The starting design is an antibody Fv that sits against a largely helical, positively charged patch of a GatB/YqeY domain-containing protein from a Caldilineaceae bacterium. All structures and outcomes described here come from structure prediction, not measurement, and may not reflect real binding.

Target: MSIIILRERMSQDLRTAMKHRDKVAVSLLRTLMATLDNAEAVAVDHANLPKVPTTERYEVARKELTPDEIQQLLERELADRQCTRNEYVALGLTEEVTRLETEIELIAAYL

Starting design, numbered sequentially along each chain: VH: QVQLQQSGTELKKPGASVKISCKATGYTFTDYIMEWIKQRPGHGLEWIGEIDPEDGSTNYNENFKGKATFTANTSSNTVYMQLSSLTSEDSAVYYCARLDYWMTYDYWGQGTLVTVSA VL: DIVMTQSQKFMSTSVGDRVSVTCKASQNVDNFLAWYQEKPGQSPKTLIYSASSRASGVPDRFTGSASGTDFTLTITNVQSEDLAEYFCQQLYSLPETFGGGTKLEIK

The two are predicted to dock like this:
Amino acid sequence: MSIIILRERMSQDLRTAMKHRDKVAVSLLRTLMATLDNAEAVAVDHANLPKVPTTERYEVARKELTPDEIQQLLERELADRQCTRNEYVALGLTEEVTRLETEIELIAAYL
Amino acid sequence: QVQLQQSGTELKKPGASVKISCKATGYTFTDYIMEWIKQRPGHGLEWIGEIDPEDGSTNYNENFKGKATFTANTSSNTVYMQLSSLTSEDSAVYYCARLDYWMTYDYWGQGTLVTVSA
Amino acid sequence: DIVMTQSQKFMSTSVGDRVSVTCKASQNVDNFLAWYQEKPGQSPKTLIYSASSRASGVPDRFTGSASGTDFTLTITNVQSEDLAEYFCQQLYSLPETFGGGTKLEIK
């Protein structure tokens, strides 16, 4: 799945979650979208920004994620939550386990 | 750039009705719920309700059912609130505000003053 | 309905001081809590969302924090332009409800 298609799906899913006031989904999707933004970002050199915008874009070059890189990123996010869930099961944190299981299902839906 | 532009000041007599507009620019109008808020001096802020411009669905605060009615026009990117059977208790500033995906109001209209006097 | 209580209606402070505006929810609202600033003659402005996150363009001297159902807006190094009324709001469940407001005066 291309990064463009994934971002559009996540944006639609976020809008749906917001309209249903699905707090867990809203929080997760915002985190995932920020994680994708960070993975594509390169350093921005603010000292060299022009003082007057022109028709040219002054965006910093971005690393475009490949479908394999997207899958690895989402699998890492999934694995981190599975690990935390197992820790919380051991601690008896039932509400937190339920939240994490919901998050795990949501991430898996993009894989 | 997101902007919410409300209609101007209204002076009304008791028993009349008023229709306040909130025109949205700078974003996809149907993607966000629009909220309506009442501010009366000494009474703080009160949530009136909300409308989803995508399908016209609404949620009203029970205190405003029968008082307020929301509509949306997707051709003009405008939401409306009609207040019926006006009384002096309806004298207030009314705001529209956009509900964002962080469950907060990220943009507010400038407010519309409604004054109800005999 | 979730009742949001701001027990202090008025506060007075001086430039450079630290002040805390408090807000208590009658039940759990998780982090679906916002703080608004309303300066005289202006519409409300969002300061804090998700209980502790600063909205874009808000100075870092504004800080939101939470402990259970107790929420605090802390203003450090108070400036004269901080003369305003401050409102909390829960967005956890409908109807969305606001605190009664706290008017901050700068002497």

Acidic residues meet the target's basic side chains: heavy-chain D31 and E54 pair with R15, heavy-chain D52 and E54 with K19, and heavy-chain E50 and light-chain E96 with R21. In CDR-H3, heavy-chain Y101, W102 and M103 together cover target L14, M18, R21 and R30, while light-chain F32 and Y92 rest against target K23. This design is the first running best.

In simulations of the complex, the light-chain F32→Q variant is predicted to bind less favorably than the running best. The original CDR-L1 ring lies along target K23, and its nonpolar face may help seat the Fv. The variant cannot be placed reliably, so the glutamine's contacts are unknown.

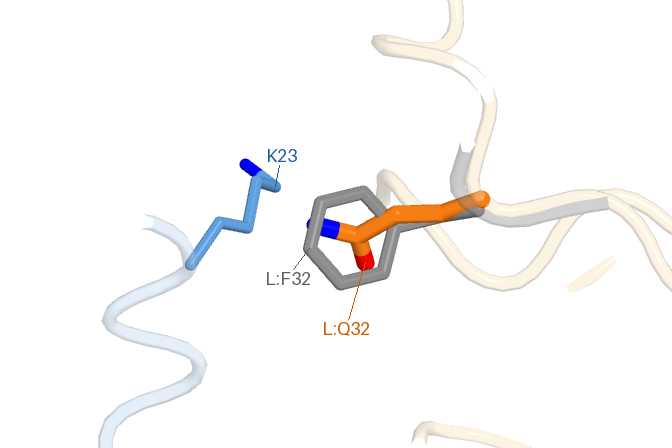
Light-chain F32→Q near target K23, with the old side chain gray, the new one orange and the target blue. Each close-up shows one of several predicted models, with close polar atoms joined by dashes; the text goes by what most predictions agree on, which may be fewer bonds.

The heavy-chain D52→K variant, modelled with the target, appears to be a weaker binder. This CDR-H2 aspartate forms a salt bridge with target K19. The variant's position is uncertain, but replacing that attraction with a like charge is a plausible cause.

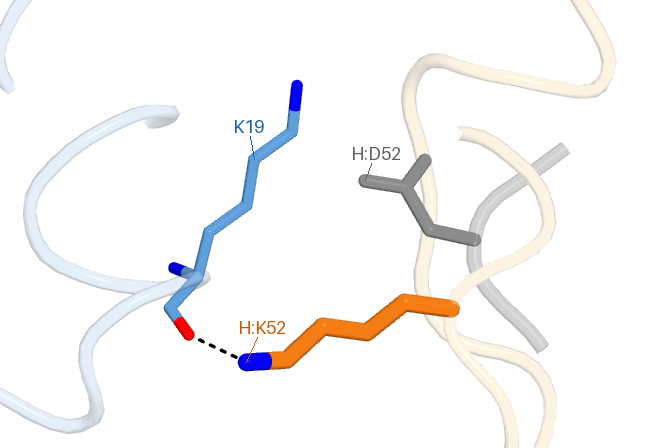
Heavy-chain D52→K beside target K19.

Should heavy-chain T30→L and Y101→V be made with light-chain L91→W, recognition of the target is predicted to stay about the same. Heavy-chain residue 30 moves its backbone hydrogen bond from target R15 to K19. The valine keeps the tyrosine's contact with target L14, adds R15 and bonds to R30 through its backbone, while the tryptophan only grazes R21 and K23. The starting design remains the running best.

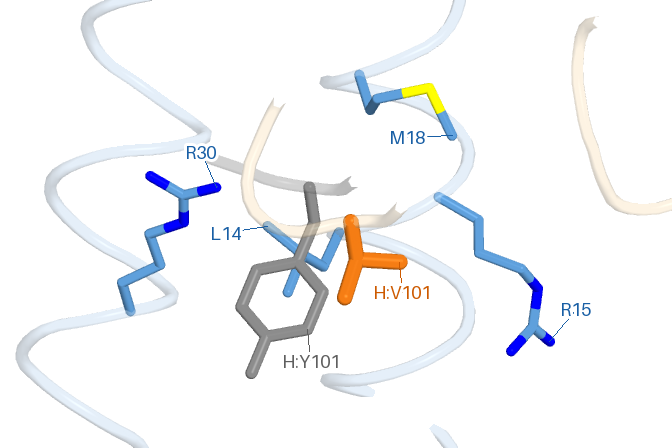
Heavy-chain Y101→V among target L14, R15, M18 and R30.

In the variant combining heavy-chain D52→Y and E54→Q with light-chain L94→Q, predicted recognition is poorer than in the running best. The two CDR-H2 acids that pair with target K19 are gone, as is a CDR-L3 leucine that lies against target R21. No dependable arrangement emerges, and the three effects cannot be separated.

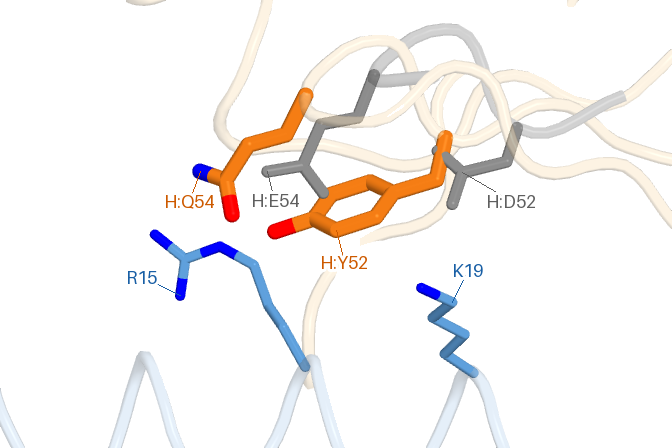
Heavy-chain D52→Y and E54→Q near target R15 and K19.

The computed effect on affinity of light-chain D30→Y, Y49→P and L94→N is detrimental. Of the original residues, only L94 makes lasting contact, with target R21. The variant's placement is again unresolved. Losing the leucine may matter, but a proline could also disturb the framework.

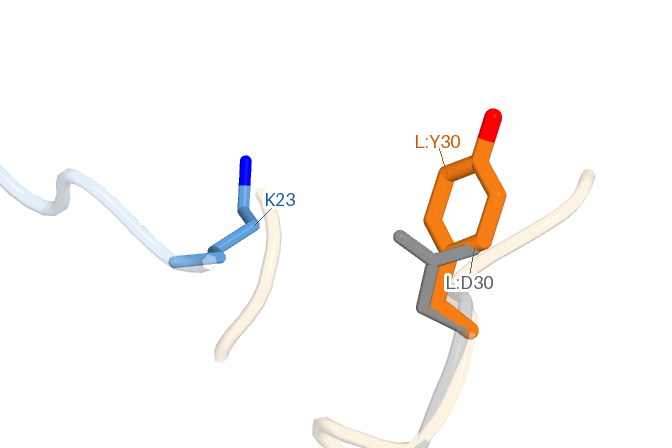
Light-chain D30→Y in the vicinity of target K23.

Heavy-chain E54→Q alone is expected to strengthen the complex. The glutamate's salt bridges to target R15 and K19 give way to a hydrogen bond with Q12 and packing against R15. The Fv settles differently, letting heavy-chain S57 and N59 hydrogen-bond to the K19 residue of the target. An acid is thus not always the best partner for a basic surface, perhaps because CDR-H2 already carries neighboring acids. This variant becomes the running best.

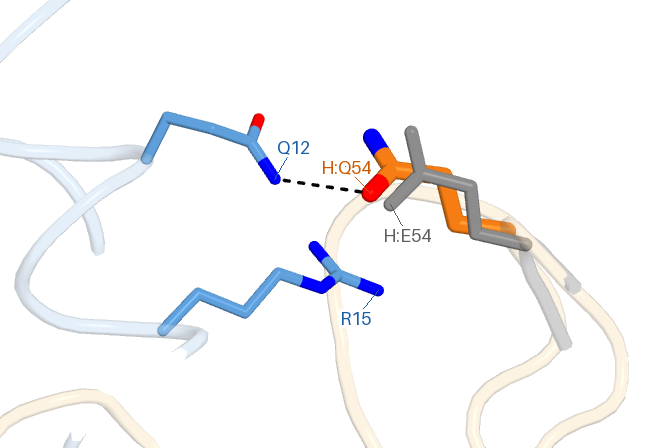
Heavy-chain E54→Q with target Q12 and R15.

In simulations, the variant with heavy-chain I33→L, Q54→F and Y101→F and light-chain F32→Q is predicted to bind more favorably than the running best. Heavy-chain L33 reaches target M18 as well as K19, and F54 lies against R15 without the bond to Q12. Heavy-chain F101 keeps target L14 and M18 and trades R15 for R30. The light-chain glutamine retains target K23 but not V26.

The Fv moves again, gaining a salt bridge from heavy-chain E35 to target R21 and losing hydrogen bonds from heavy-chain T30, D31 and N59. Better nonpolar packing may be responsible, though no single mutation can be credited. All four are carried forward, including the light-chain mutation that was unfavorable alone in the starting design.

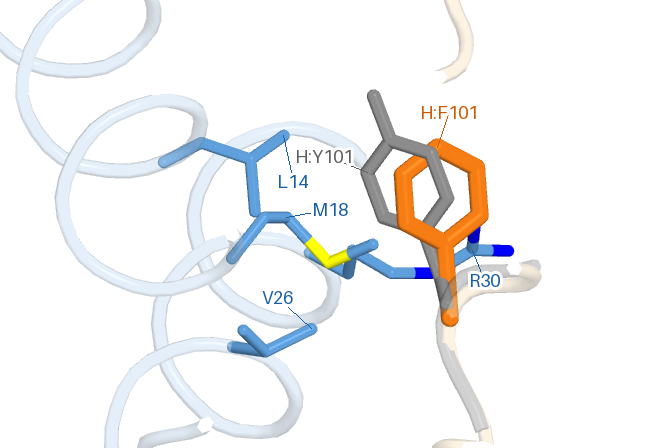
Heavy-chain Y101→F among target L14, M18, V26 and R30.

Modelled in the complex, the heavy-chain T30→D, D31→Q and W102→E variant is seemingly a stronger binder. Positions 30 and 31 have no persistent contact before or after. W102 is also unengaged by this stage, whereas the glutamate forms a salt bridge with target K23. That pairing is the likeliest explanation, although it is not isolated. All three mutations enter the running best.

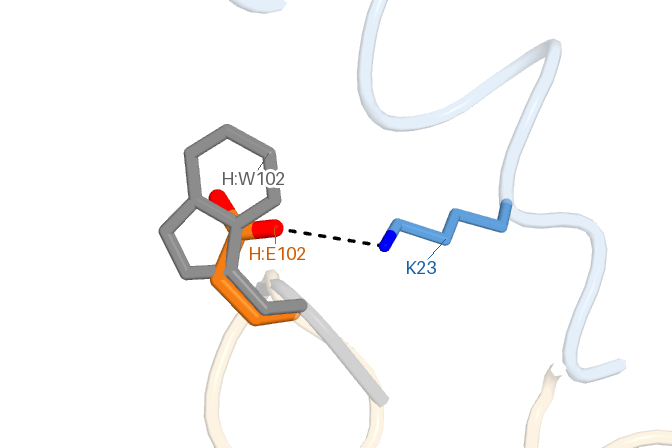
Heavy-chain W102→E beside target K23.

Should heavy-chain L33→I, F101→T and E102→Q be made with light-chain Q32→F, recognition is predicted to deteriorate sharply. In the running best, heavy-chain F101 spans target L14, M18, V26 and R30. Threonine keeps only L14 and a backbone bond to R30. The isoleucine loses target M18, the salt bridge to K23 disappears, and the light-chain phenylalanine gives up a hydrogen bond to the R21 backbone. New hydrogen bonds elsewhere apparently cannot compensate.

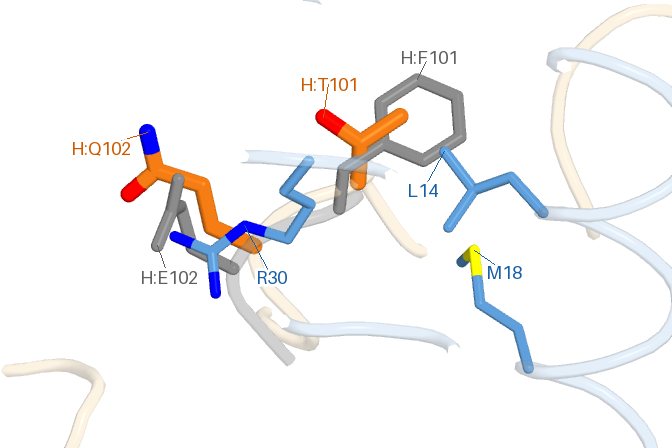
Heavy-chain F101→T and E102→Q near target L14, M18 and R30.

In the heavy-chain L99→W variant, modelled recognition is far poorer than in the running best. Tryptophan touches target M18 and R21 just as leucine does, but its CDR-H3 neighbors suffer: F101 loses target L14, E102 loses K23 and M103 loses M18. The larger ring probably crowds the loop out of position.

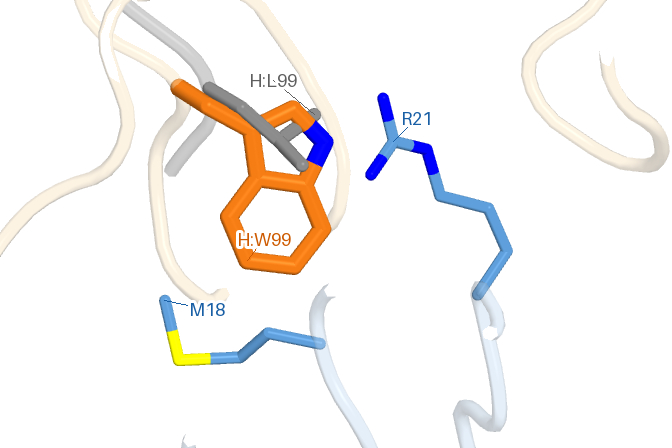
Heavy-chain L99→W against target M18 and R21.

For heavy-chain F54→L, G56→D, F101→T and E102→Q, the predicted effect on affinity is detrimental. The leucine still lies against target R15, and the aspartate finds no partner. Threonine retains only target M18, while glutamine exchanges the K23 salt bridge for a hydrogen bond to R30. The light chain also loses hydrogen bonds to target R21 and K23. Restored backbone bonds to target R15 do not appear to offset these losses.

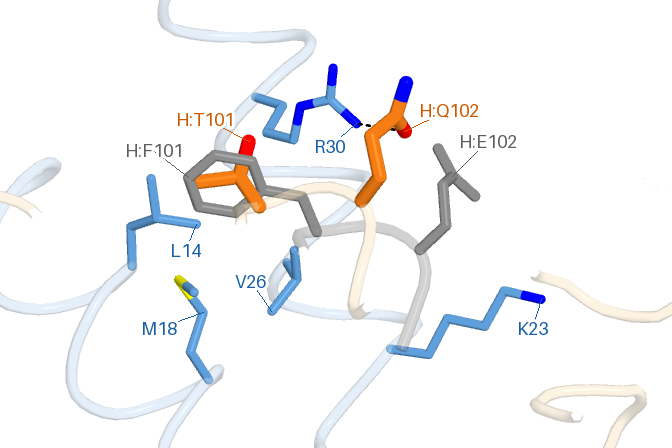
Heavy-chain F101→T and E102→Q with target L14, M18, K23, V26 and R30.

Heavy-chain D30→T, F54→Q and F101→S with light-chain Q32→F are expected to weaken the complex greatly. Serine offers a hydrogen bond to target R30 in place of the ring's broad packing, and heavy-chain E102 turns from target K23 to R30. The heavy-chain glutamine bonds to target R15, which the threonine only brushes, and the light-chain bond to the R21 backbone is lost. Polar contacts seem a poor exchange for covering the nonpolar patch.

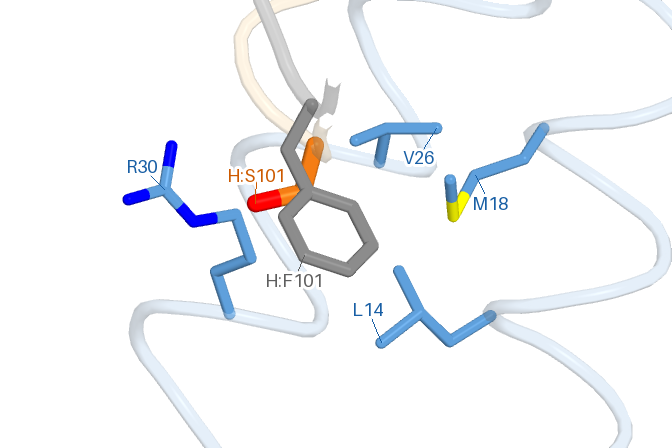
Heavy-chain F101→S among target L14, M18, V26 and R30.

In simulations, the variant with heavy-chain E50→D, S57→E and D100→E and light-chain S50→G is predicted to bind about as favorably as the running best. Heavy-chain D50 preserves the salt bridge to target R21, E57 upgrades a hydrogen bond with K19 to a salt bridge, and position 100 stays at the edge of M18. The glycine gives up a hydrogen bond to target K23, and heavy-chain F101 slips off L14. Gains and losses may cancel, and the running best is retained.

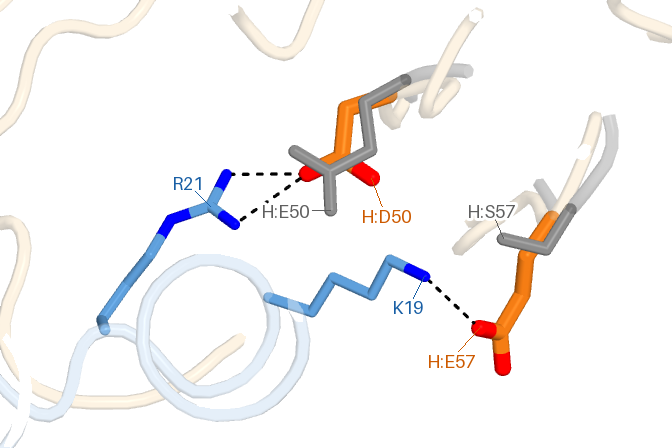
Heavy-chain E50→D and S57→E with target K19 and R21.

The variant carrying heavy-chain E50→Y and L99→K and light-chain Q32→N and E96→D is, as modelled, a much weaker binder. The tyrosine lies against target K19 instead of pairing with R21, and the lysine brings a positive charge close to that arginine. Light-chain D96 keeps its salt bridge, but N32 loses the bond to the R21 backbone and scarcely reaches K23. A less acidic environment for target R21 is a likely contributor.

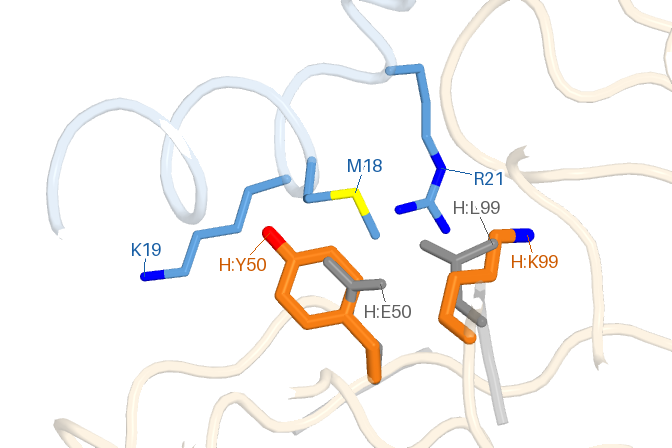
Heavy-chain L99→K and E50→Y near target M18, K19 and R21.

Should heavy-chain E35→D, S57→A and F101→P be made, predicted recognition will fall steeply. The aspartate still pairs with target R21, but alanine cannot hydrogen-bond to K19. Proline keeps target M18 and R30 while leaving L14 and V26 uncovered, and it may also constrain CDR-H3.

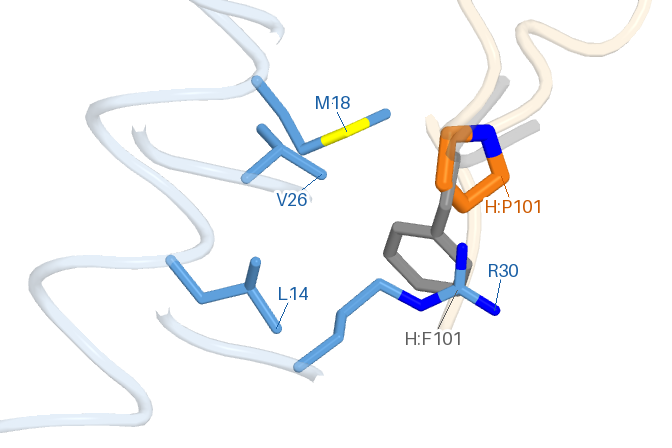
Heavy-chain F101→P among target L14, M18, V26 and R30.

With heavy-chain F54→Q, L99→Y and F101→K and light-chain E96→W, computed recognition is far poorer than in the running best. The glutamine hydrogen-bonds to target Q12 and R15, and the tyrosine to R21, though it loses M18. Lysine leaves target L14 and V26, tryptophan replaces a salt bridge to R21 with packing, and heavy-chain E102 loses K23. Both nonpolar fit and charge pairing appear to suffer.

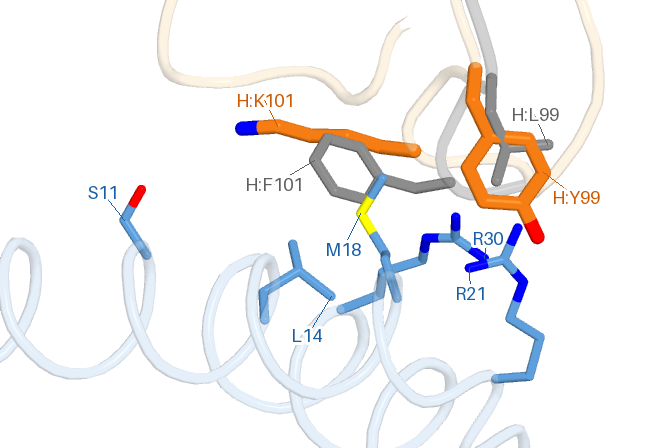
Heavy-chain F101→K and L99→Y near target L14, M18, R21 and R30.

The expected effect on affinity of heavy-chain F101→S alone is strongly detrimental. Serine still touches target M18 and R30 and hydrogen-bonds to the latter, but it no longer reaches L14 or V26. This isolates the value of the phenylalanine, probably as a cover for the whole patch. Since valine was tolerated in a variant of the starting design, the dependence may be specific to the later arrangement.

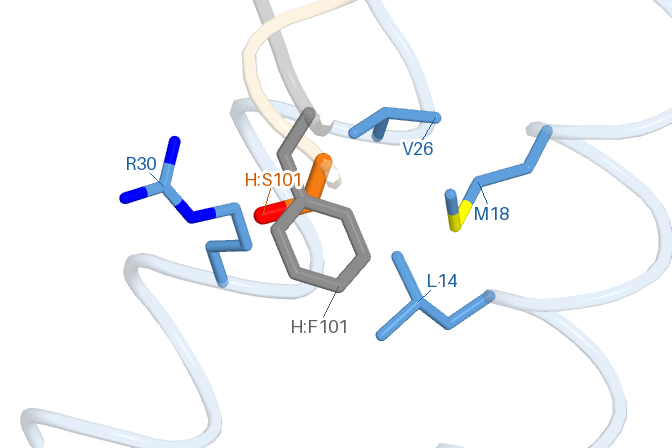
Heavy-chain F101→S alone, with target L14, M18, V26 and R30.

Heavy-chain D52→A, F54→Y, L99→D and F101→I are expected to weaken the complex considerably. Alanine removes a salt bridge to target K19, while tyrosine contacts R15 and K19. Aspartate pairs with target R21 but gives up M18, and isoleucine touches M18 and R21 rather than L14, V26 and R30. The Fv repositions, and heavy-chain E102 loses target K23. New salt bridges, including one from heavy-chain D100 to target R30, seem unable to replace the original fit.

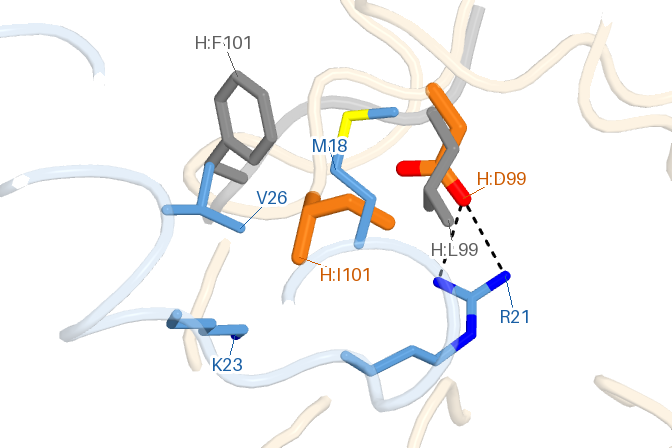
Heavy-chain F101→I and L99→D near target M18, R21, K23 and V26.

The best design overall carries heavy-chain T30→D, D31→Q, I33→L, E54→F, Y101→F and W102→E and light-chain F32→Q. It is predicted to bind far better than the starting design, with a confidently modelled interface.

Final design: VH: QVQLQQSGTELKKPGASVKISCKATGYTFDQYLMEWIKQRPGHGLEWIGEIDPFDGSTNYNENFKGKATFTANTSSNTVYMQLSSLTSEDSAVYYCARLDFEMTYDYWGQGTLVTVSA VL: DIVMTQSQKFMSTSVGDRVSVTCKASQNVDNQLAWYQEKPGQSPKTLIYSASSRASGVPDRFTGSASGTDFTLTITNVQSEDLAEYFCQQLYSLPETFGGGTKLEIK

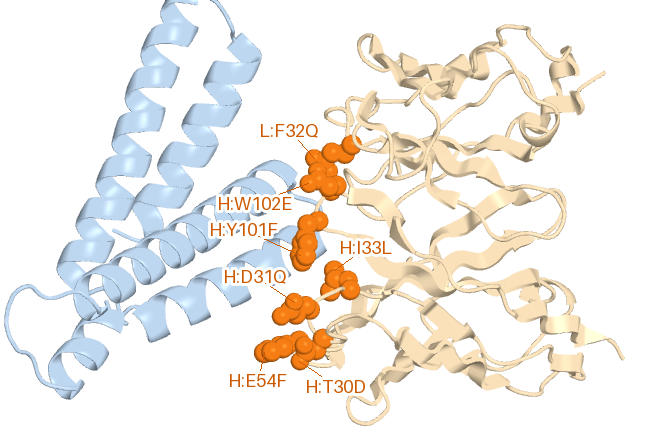
The whole final complex, with the target pale blue, the binder pale orange and the side chains that differ from the start as orange spheres.

The predictions favor a binder that covers the target's nonpolar L14, M18 and V26 and pairs with the basic residues around them. Heavy-chain 101 is best served by phenylalanine, which spans that patch and reaches R30. Heavy-chain L33, L99 and M103 enclose target M18, with leucine preferred to a bulky ring at 99.

Around this core, the favored partners for target R21 are acids at heavy-chain 35 and 50 and light-chain 96, with light-chain L94 alongside. Target K19 is met by heavy-chain D52, D55 and S57, and target K23 by heavy-chain E102 and the polar light-chain Q32 and S50, though these are mostly supported as a set. At heavy-chain 54, glutamine or phenylalanine lying against target R15 is favored over glutamate. The changes to avoid are positive charge near target K19 or R21, extra bulk at heavy-chain 99, and trading the ring at heavy-chain 101 for a small or polar side chain, even one that adds a hydrogen bond.